Binder design against a Tatumella histone acetyltransferase

The target, a histone acetyltransferase from Tatumella or possibly one domain of it, has this sequence: MAVKYQKVDPQMDLFEVYKEHMQPFIQDLFGWDEQFQKQGFSRALRREDFRWVIIDDVKAGIIHRQAENENIKISLLVIFRQFQRRGYGYRLMTSLVDSTGAGKTLTWNCLKNNVPALALYDKIEATERTETDYFYCYTYQNPRLVRNQ

The starting design is an 81-residue minibinder: MTSRESFEKAKEILRKNFPPEDREKVEKELEKSAEENGYDFVKNSEAFQKFKDKLFEIASEMGIGVLSLLQLAVKALKEEQ

The site includes a helical face of the target, with F30, F36, G40 and R43, and nearby strands and loops bearing K73, S75, N109 and T132 through F135. The binder meets it mainly with helices 3 and 4 and the loop between them, while helix 1 reaches target D133 and Y134. All structures and binding effects here are computed, not measured. Each candidate changes binder residues in the running best, initially the starting design, and is compared with it.

Problem: What follows from G to T at position 63, in the loop, and G to P at position 65, in helix 4?

Solution: Predicted affinity decreases. T63 rests against target K73 and P65 against N109 and F135, but binder I64 loses target F41 and S75, and M62 loses its backbone hydrogen bond to K73. Replacing both glycines may restrict the turn too much.

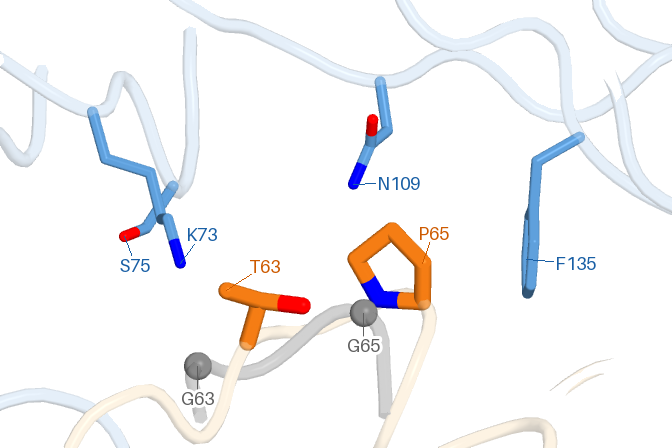
G to T at 63 and G to P at 65 near target K73, S75, N109 and F135, with old side chains gray, new ones orange and target residues blue. The close-ups each come from a single predicted structure, whose polar contacts are dashed; the discussion ignores those that don't recur across predictions.

Problem: In helix 3, what about D to F at position 53 and F to I at position 56?

Solution: The modelled interaction gets weaker. I56 keeps the ring's contacts with target F36, Q39, G40 and R43, though perhaps with less surface. F53 finds no lasting partner and removes a negative charge near R43.

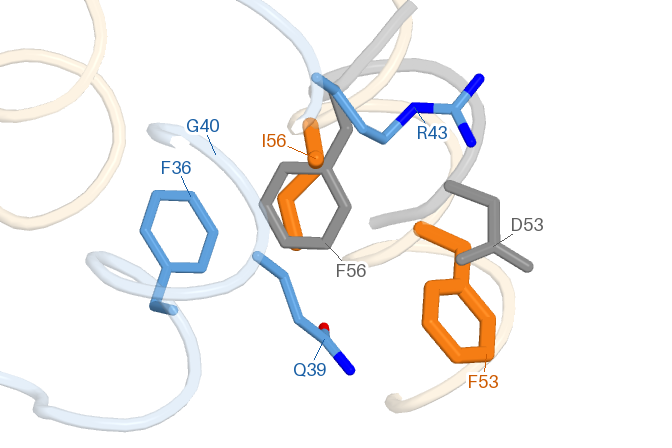
D to F at 53 and F to I at 56, with target F36, Q39, G40 and R43.

Problem: How do N to R at position 17, in helix 1, and K to V at position 52, in helix 3, fare?

Solution: The candidate underperforms in silico. R17 still meets target Y134, but binder L72 no longer does. V52 only grazes target F36, probably lacking lysine's reach.

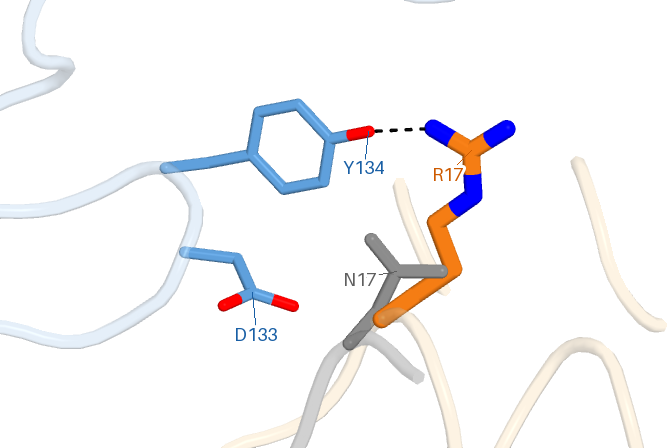
N to R at 17 near target D133 and Y134, with the old binder overlaid on the new pose.

Problem: What comes of E to G at position 61, in the loop, and L to Y at position 72, in helix 4?

Solution: Predicted affinity increases, and both changes enter the running best. Y72 keeps leucine's partners, target F30 and Y134, now offering an aromatic ring. G61, like the glutamate, hardly touches the target but may let the loop settle. Binder I64 gains a backbone hydrogen bond with target S75, and N17 bonds to T132, although M62 loses its bond to K73.

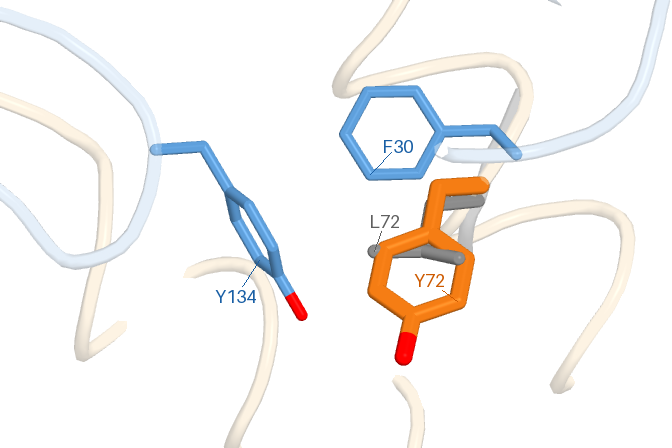
L to Y at 72, with target F30 and Y134.

Problem: Suppose we make F to S at position 56 and L to F at position 67, in helix 4?

Solution: The candidate is far less likely to bind, by the model, and has no reliable placement. F56 covered target F36, Q39, G40 and R43, while L67 lay against G40 and F41. Small, polar serine probably cannot replace that cover.

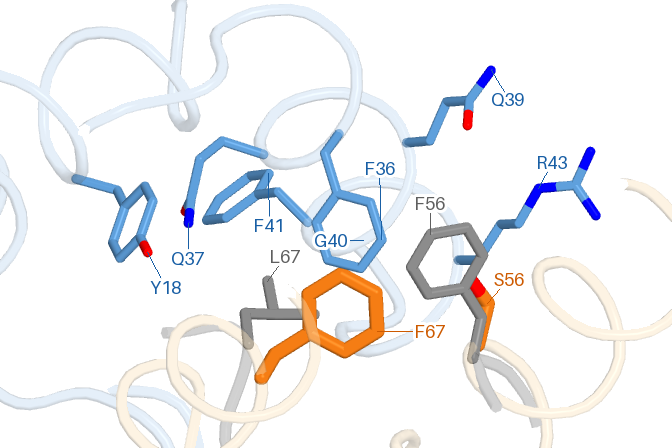
F to S at 56 and L to F at 67, with target F36, G40, F41 and R43.

Problem: What happens with S to T at position 60, in the loop, and S to D at position 68, in helix 4?

Solution: Predicted affinity falls sharply. T60 trades target A44 and Q66 for a hydrogen bond to R43's backbone. D68 bonds to target Y18 and Q37, but puts a charge against nonpolar I26 and F30, which may cost more than those bonds repay. Binder I64's backbone bond with target S75 also disappears.

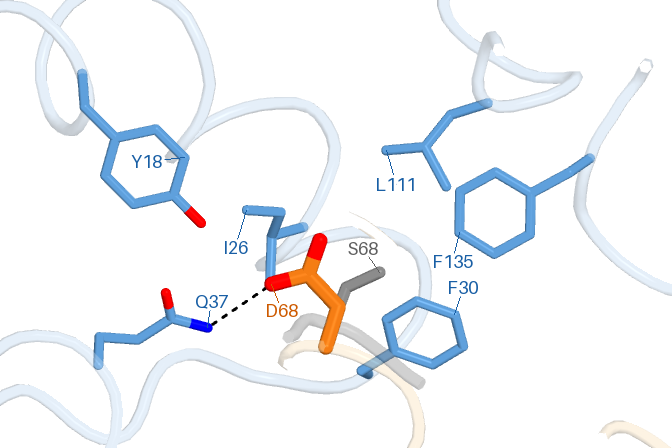
S to D at 68, with target Y18, I26, F30 and Q37.

Problem: How about G to S at position 63 and V to W at position 74, in helix 4?

Solution: The modelled interaction gets much weaker. S63 adds a hydrogen bond to target N109, and W74 meets F36 as valine did. These contacts do not explain the drop, though the loop may need glycine's flexibility.

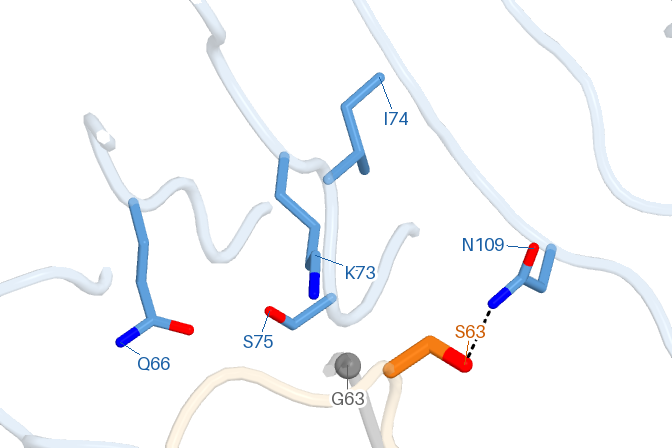
G to S at 63, with target K73, S75 and N109.

Problem: What do F to W at position 56 and G to E at position 63 do?

Solution: The candidate is predicted to bind far more weakly. W56 keeps the same target partners. E63 presses against target S75 and N109, where glycine made little contact, so a charged side chain may crowd this turn.

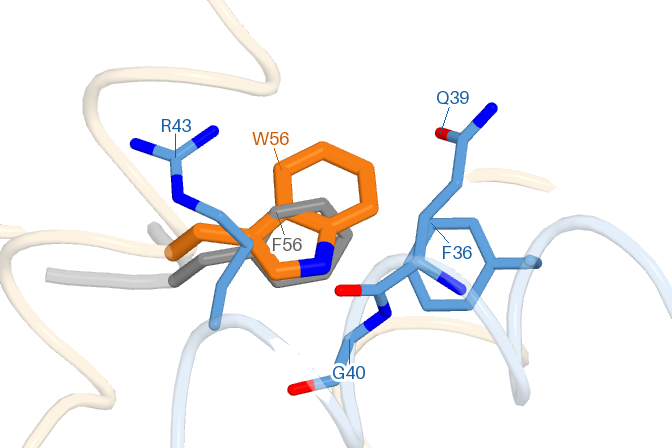
F to W at 56, with target F36, Q39, G40 and R43.

Problem: Where do K to P at position 52 and Y to Q at position 72 lead?

Solution: In silico, the candidate underperforms by a wide margin. Q72 keeps target F30 but loses Y134, and P52 leaves F36. Proline may distort helix 3, since binder F48 and F51 now reach target R43 while F56 loses Q39.

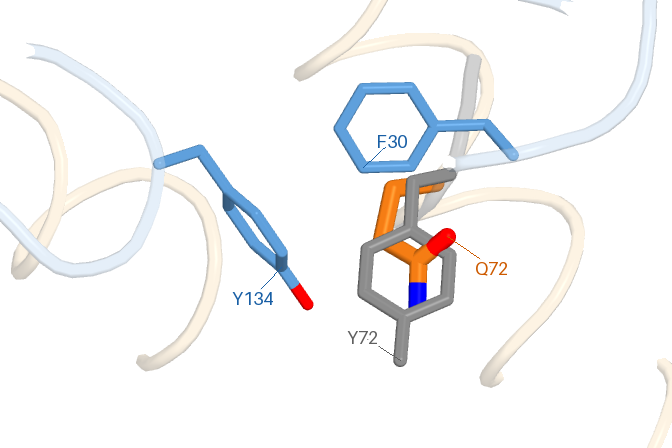
Y to Q at 72, with target F30 and Y134.

Problem: What if N to R at position 17 accompanies S to Y at position 60?

Solution: Predicted affinity drops steeply, and the binder cannot be placed with confidence. N17 had hydrogen-bonded to target T132 and the backbone of D133 and Y134, while S60 sat by A44 and Q66. Longer side chains may not fit these close approaches.

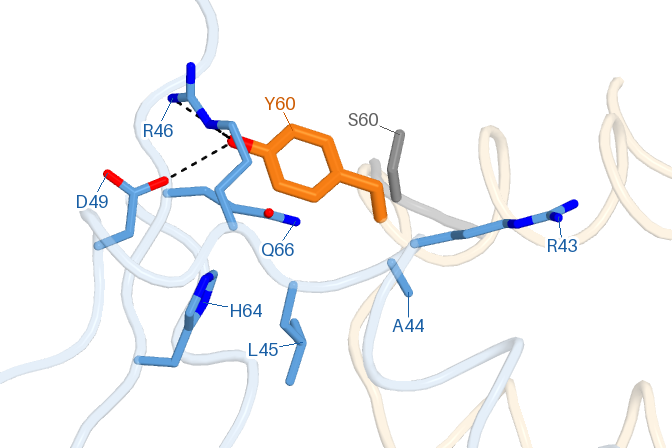
S to Y at 60, with target R43, A44, R46 and Q66.

Problem: How does helix 3 respond to K to L at position 52 and F to M at position 56?

Solution: The modelled interaction weakens. L52 preserves contact with target F36, but M56 meets only G40 and A44, giving up F36, Q39 and R43. A flexible chain seems a poor substitute for a broad ring.

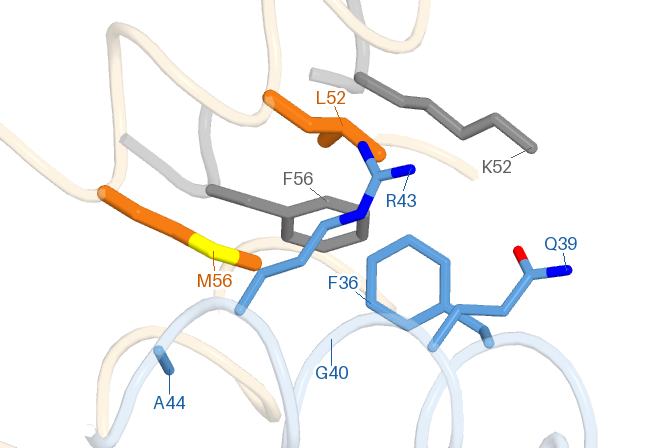
K to L at 52 and F to M at 56, with target F36, G40 and A44.

Problem: What results from F to G at position 56 and L to W at position 70, in helix 4?

Solution: By the model, binding becomes much less likely, and no dependable pose emerges. Both original side chains lay against target F36. Glycine removes a ring and tends to destabilize helices, while tryptophan may be too bulky.

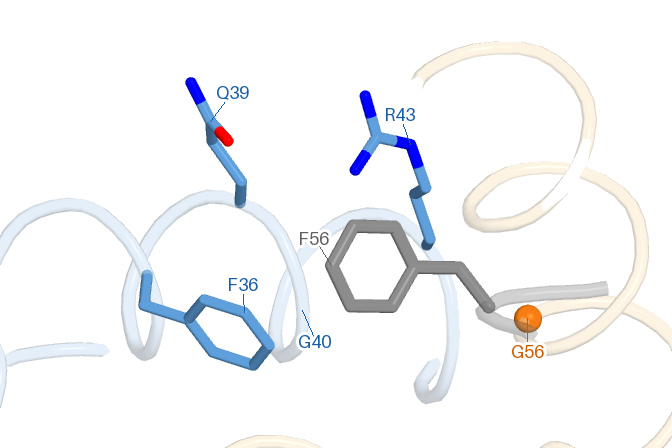
F to G at 56, with target F36, Q39, G40 and R43.

Problem: What about N to I at position 17 and A to F at position 59, in helix 3?

Solution: Predicted affinity decreases greatly. I17 cannot make asparagine's side-chain hydrogen bonds and merely brushes target Y134. Alanine 59 had grazed target A44, and the larger F59 finds no stable contact.

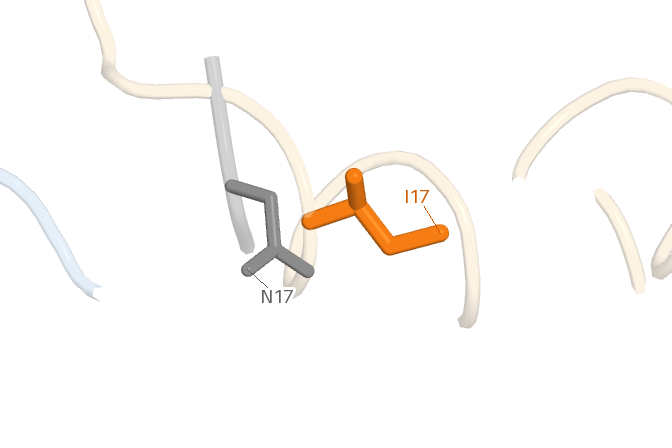
N to I at 17, with the old binder overlaid on the new pose and no target residue near enough to draw.

Problem: How do N to L at position 17 and D to S at position 53 compare with the running best?

Solution: The candidate is predicted to bind much more weakly, with no trustworthy pose. Leucine lacks the amide that bonded to the target's T132 to Y134 loop, and serine cannot keep D53's salt bridge to target R43. Either loss could matter.

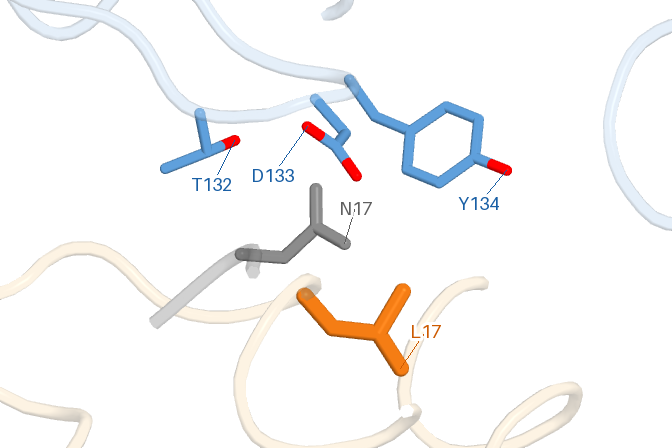
N to L at 17, with target T132, D133 and Y134.

Problem: In helix 4, what follows from G to P at position 65 and L to I at position 69?

Solution: This candidate outperforms in silico and becomes the running best. Both old residues only skimmed target F135. Now P65 nestles against target N109, C110, L111 and F135, and I69 against F30, Y134 and F135. Binder G61 also gains backbone bonds to target A44 and S75. Proline often suits a helix's start, and its earlier setback may reflect the accompanying T63 or the different background.

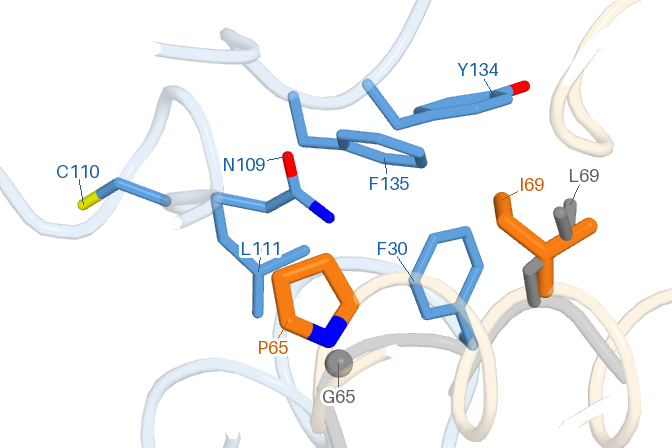
G to P at 65 and L to I at 69, with target F30, N109, C110, L111, Y134 and F135.

Problem: What comes of S to Y at position 60 with L to F at position 67?

Solution: Predicted affinity goes down. Y60 hydrogen-bonds to target R46, and F67 leaves F36 while reaching Y18, F41 and L45. However, binder I64 loses target L45 and M62 loses its backbone bond to N109, suggesting that the added bulk displaces neighbors.

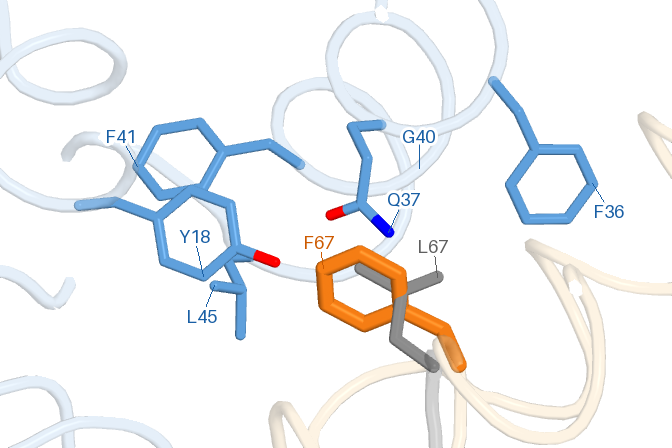
L to F at 67, with target Y18, F36, F41 and L45.

Problem: What happens with G to E at position 61 and Y to V at position 72?

Solution: The modelled interaction becomes far weaker. E61 exchanges glycine's backbone bonds to target A44 and S75 for a bond to K73. V72 retains target F30 but loses tyrosine's packing and hydrogen bond with Y134, probably being too short.

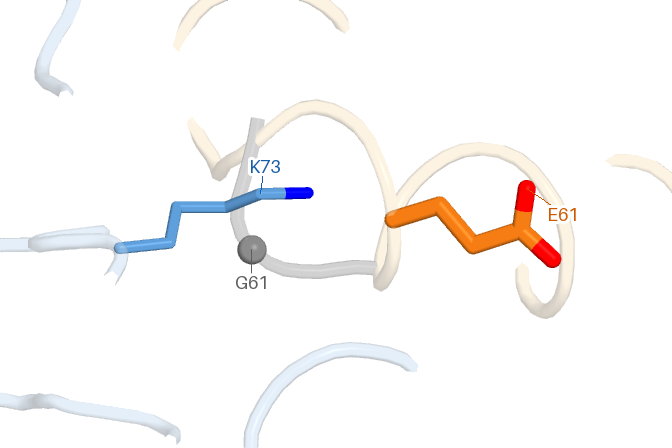
G to E at 61 near target K73, with the old binder overlaid on the new pose.

Problem: How do P to S at position 65 and Y to Q at position 72 fare?

Solution: The candidate is much less likely to bind, by the model. S65 retains only target F135, Q72 loses Y134, and binder G61 loses its bonds to A44 and S75. These polar replacements seem unable to fill the space the rings occupied.

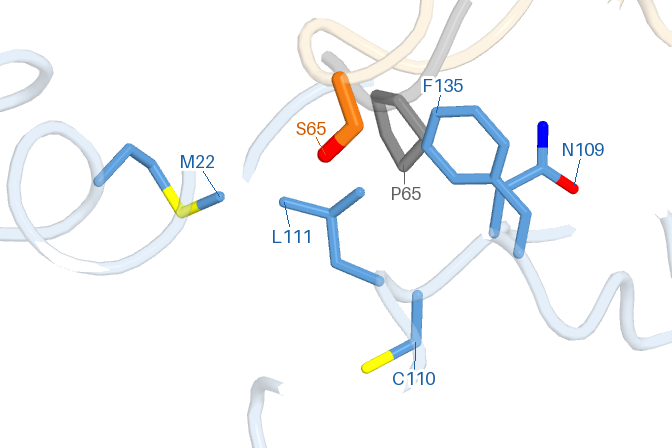
P to S at 65, with target N109, C110, L111 and F135.

The overall best carries E to G at 61, G to P at 65, L to I at 69 and L to Y at 72. It far outperforms the start in silico, and its interface is predicted with confidence. Its sequence is: MTSRESFEKAKEILRKNFPPEDREKVEKELEKSAEENGYDFVKNSEAFQKFKDKLFEIASGMGIPVLSILQYAVKALKEEQ

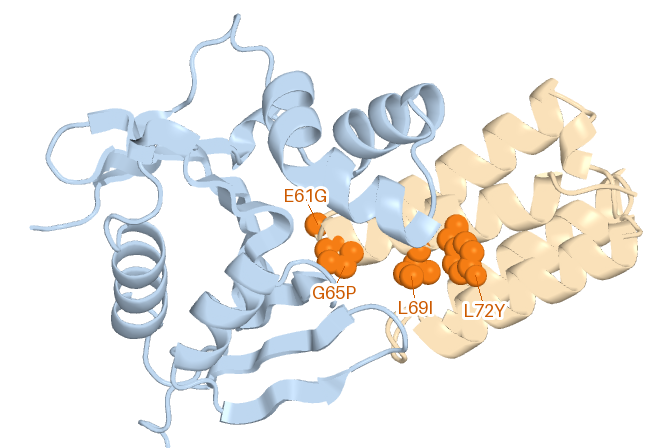
The final complex, with the target pale blue, the binder pale orange and side chains that differ from the start as orange spheres.

Because changes came in pairs, each position's role is an inference. The predictions favor close nonpolar packing along binder helix 4: I64 against target Y18, M22 and L45, proline at 65 against N109 through L111, and I69 and aromatic Y72 against F30 and Y134. They favor phenylalanine at 56 across the target's F36 to R43 face, with binder L67, L70 and V74 also covering F36.

Around this core, they favor asparagine at 17 for the target's T132 loop, aspartate at 53 for target R43, and glycines at 61 and 63, where the binder's loop bonds through its backbone. Binder Q71, which hydrogen-bonds to target G31, D33 and Q37, was never varied. The predictions argue against extra bulk at 60, 63 or 67, a charge at 68, proline within helix 3, and losing the rings at 56, 65 or 72.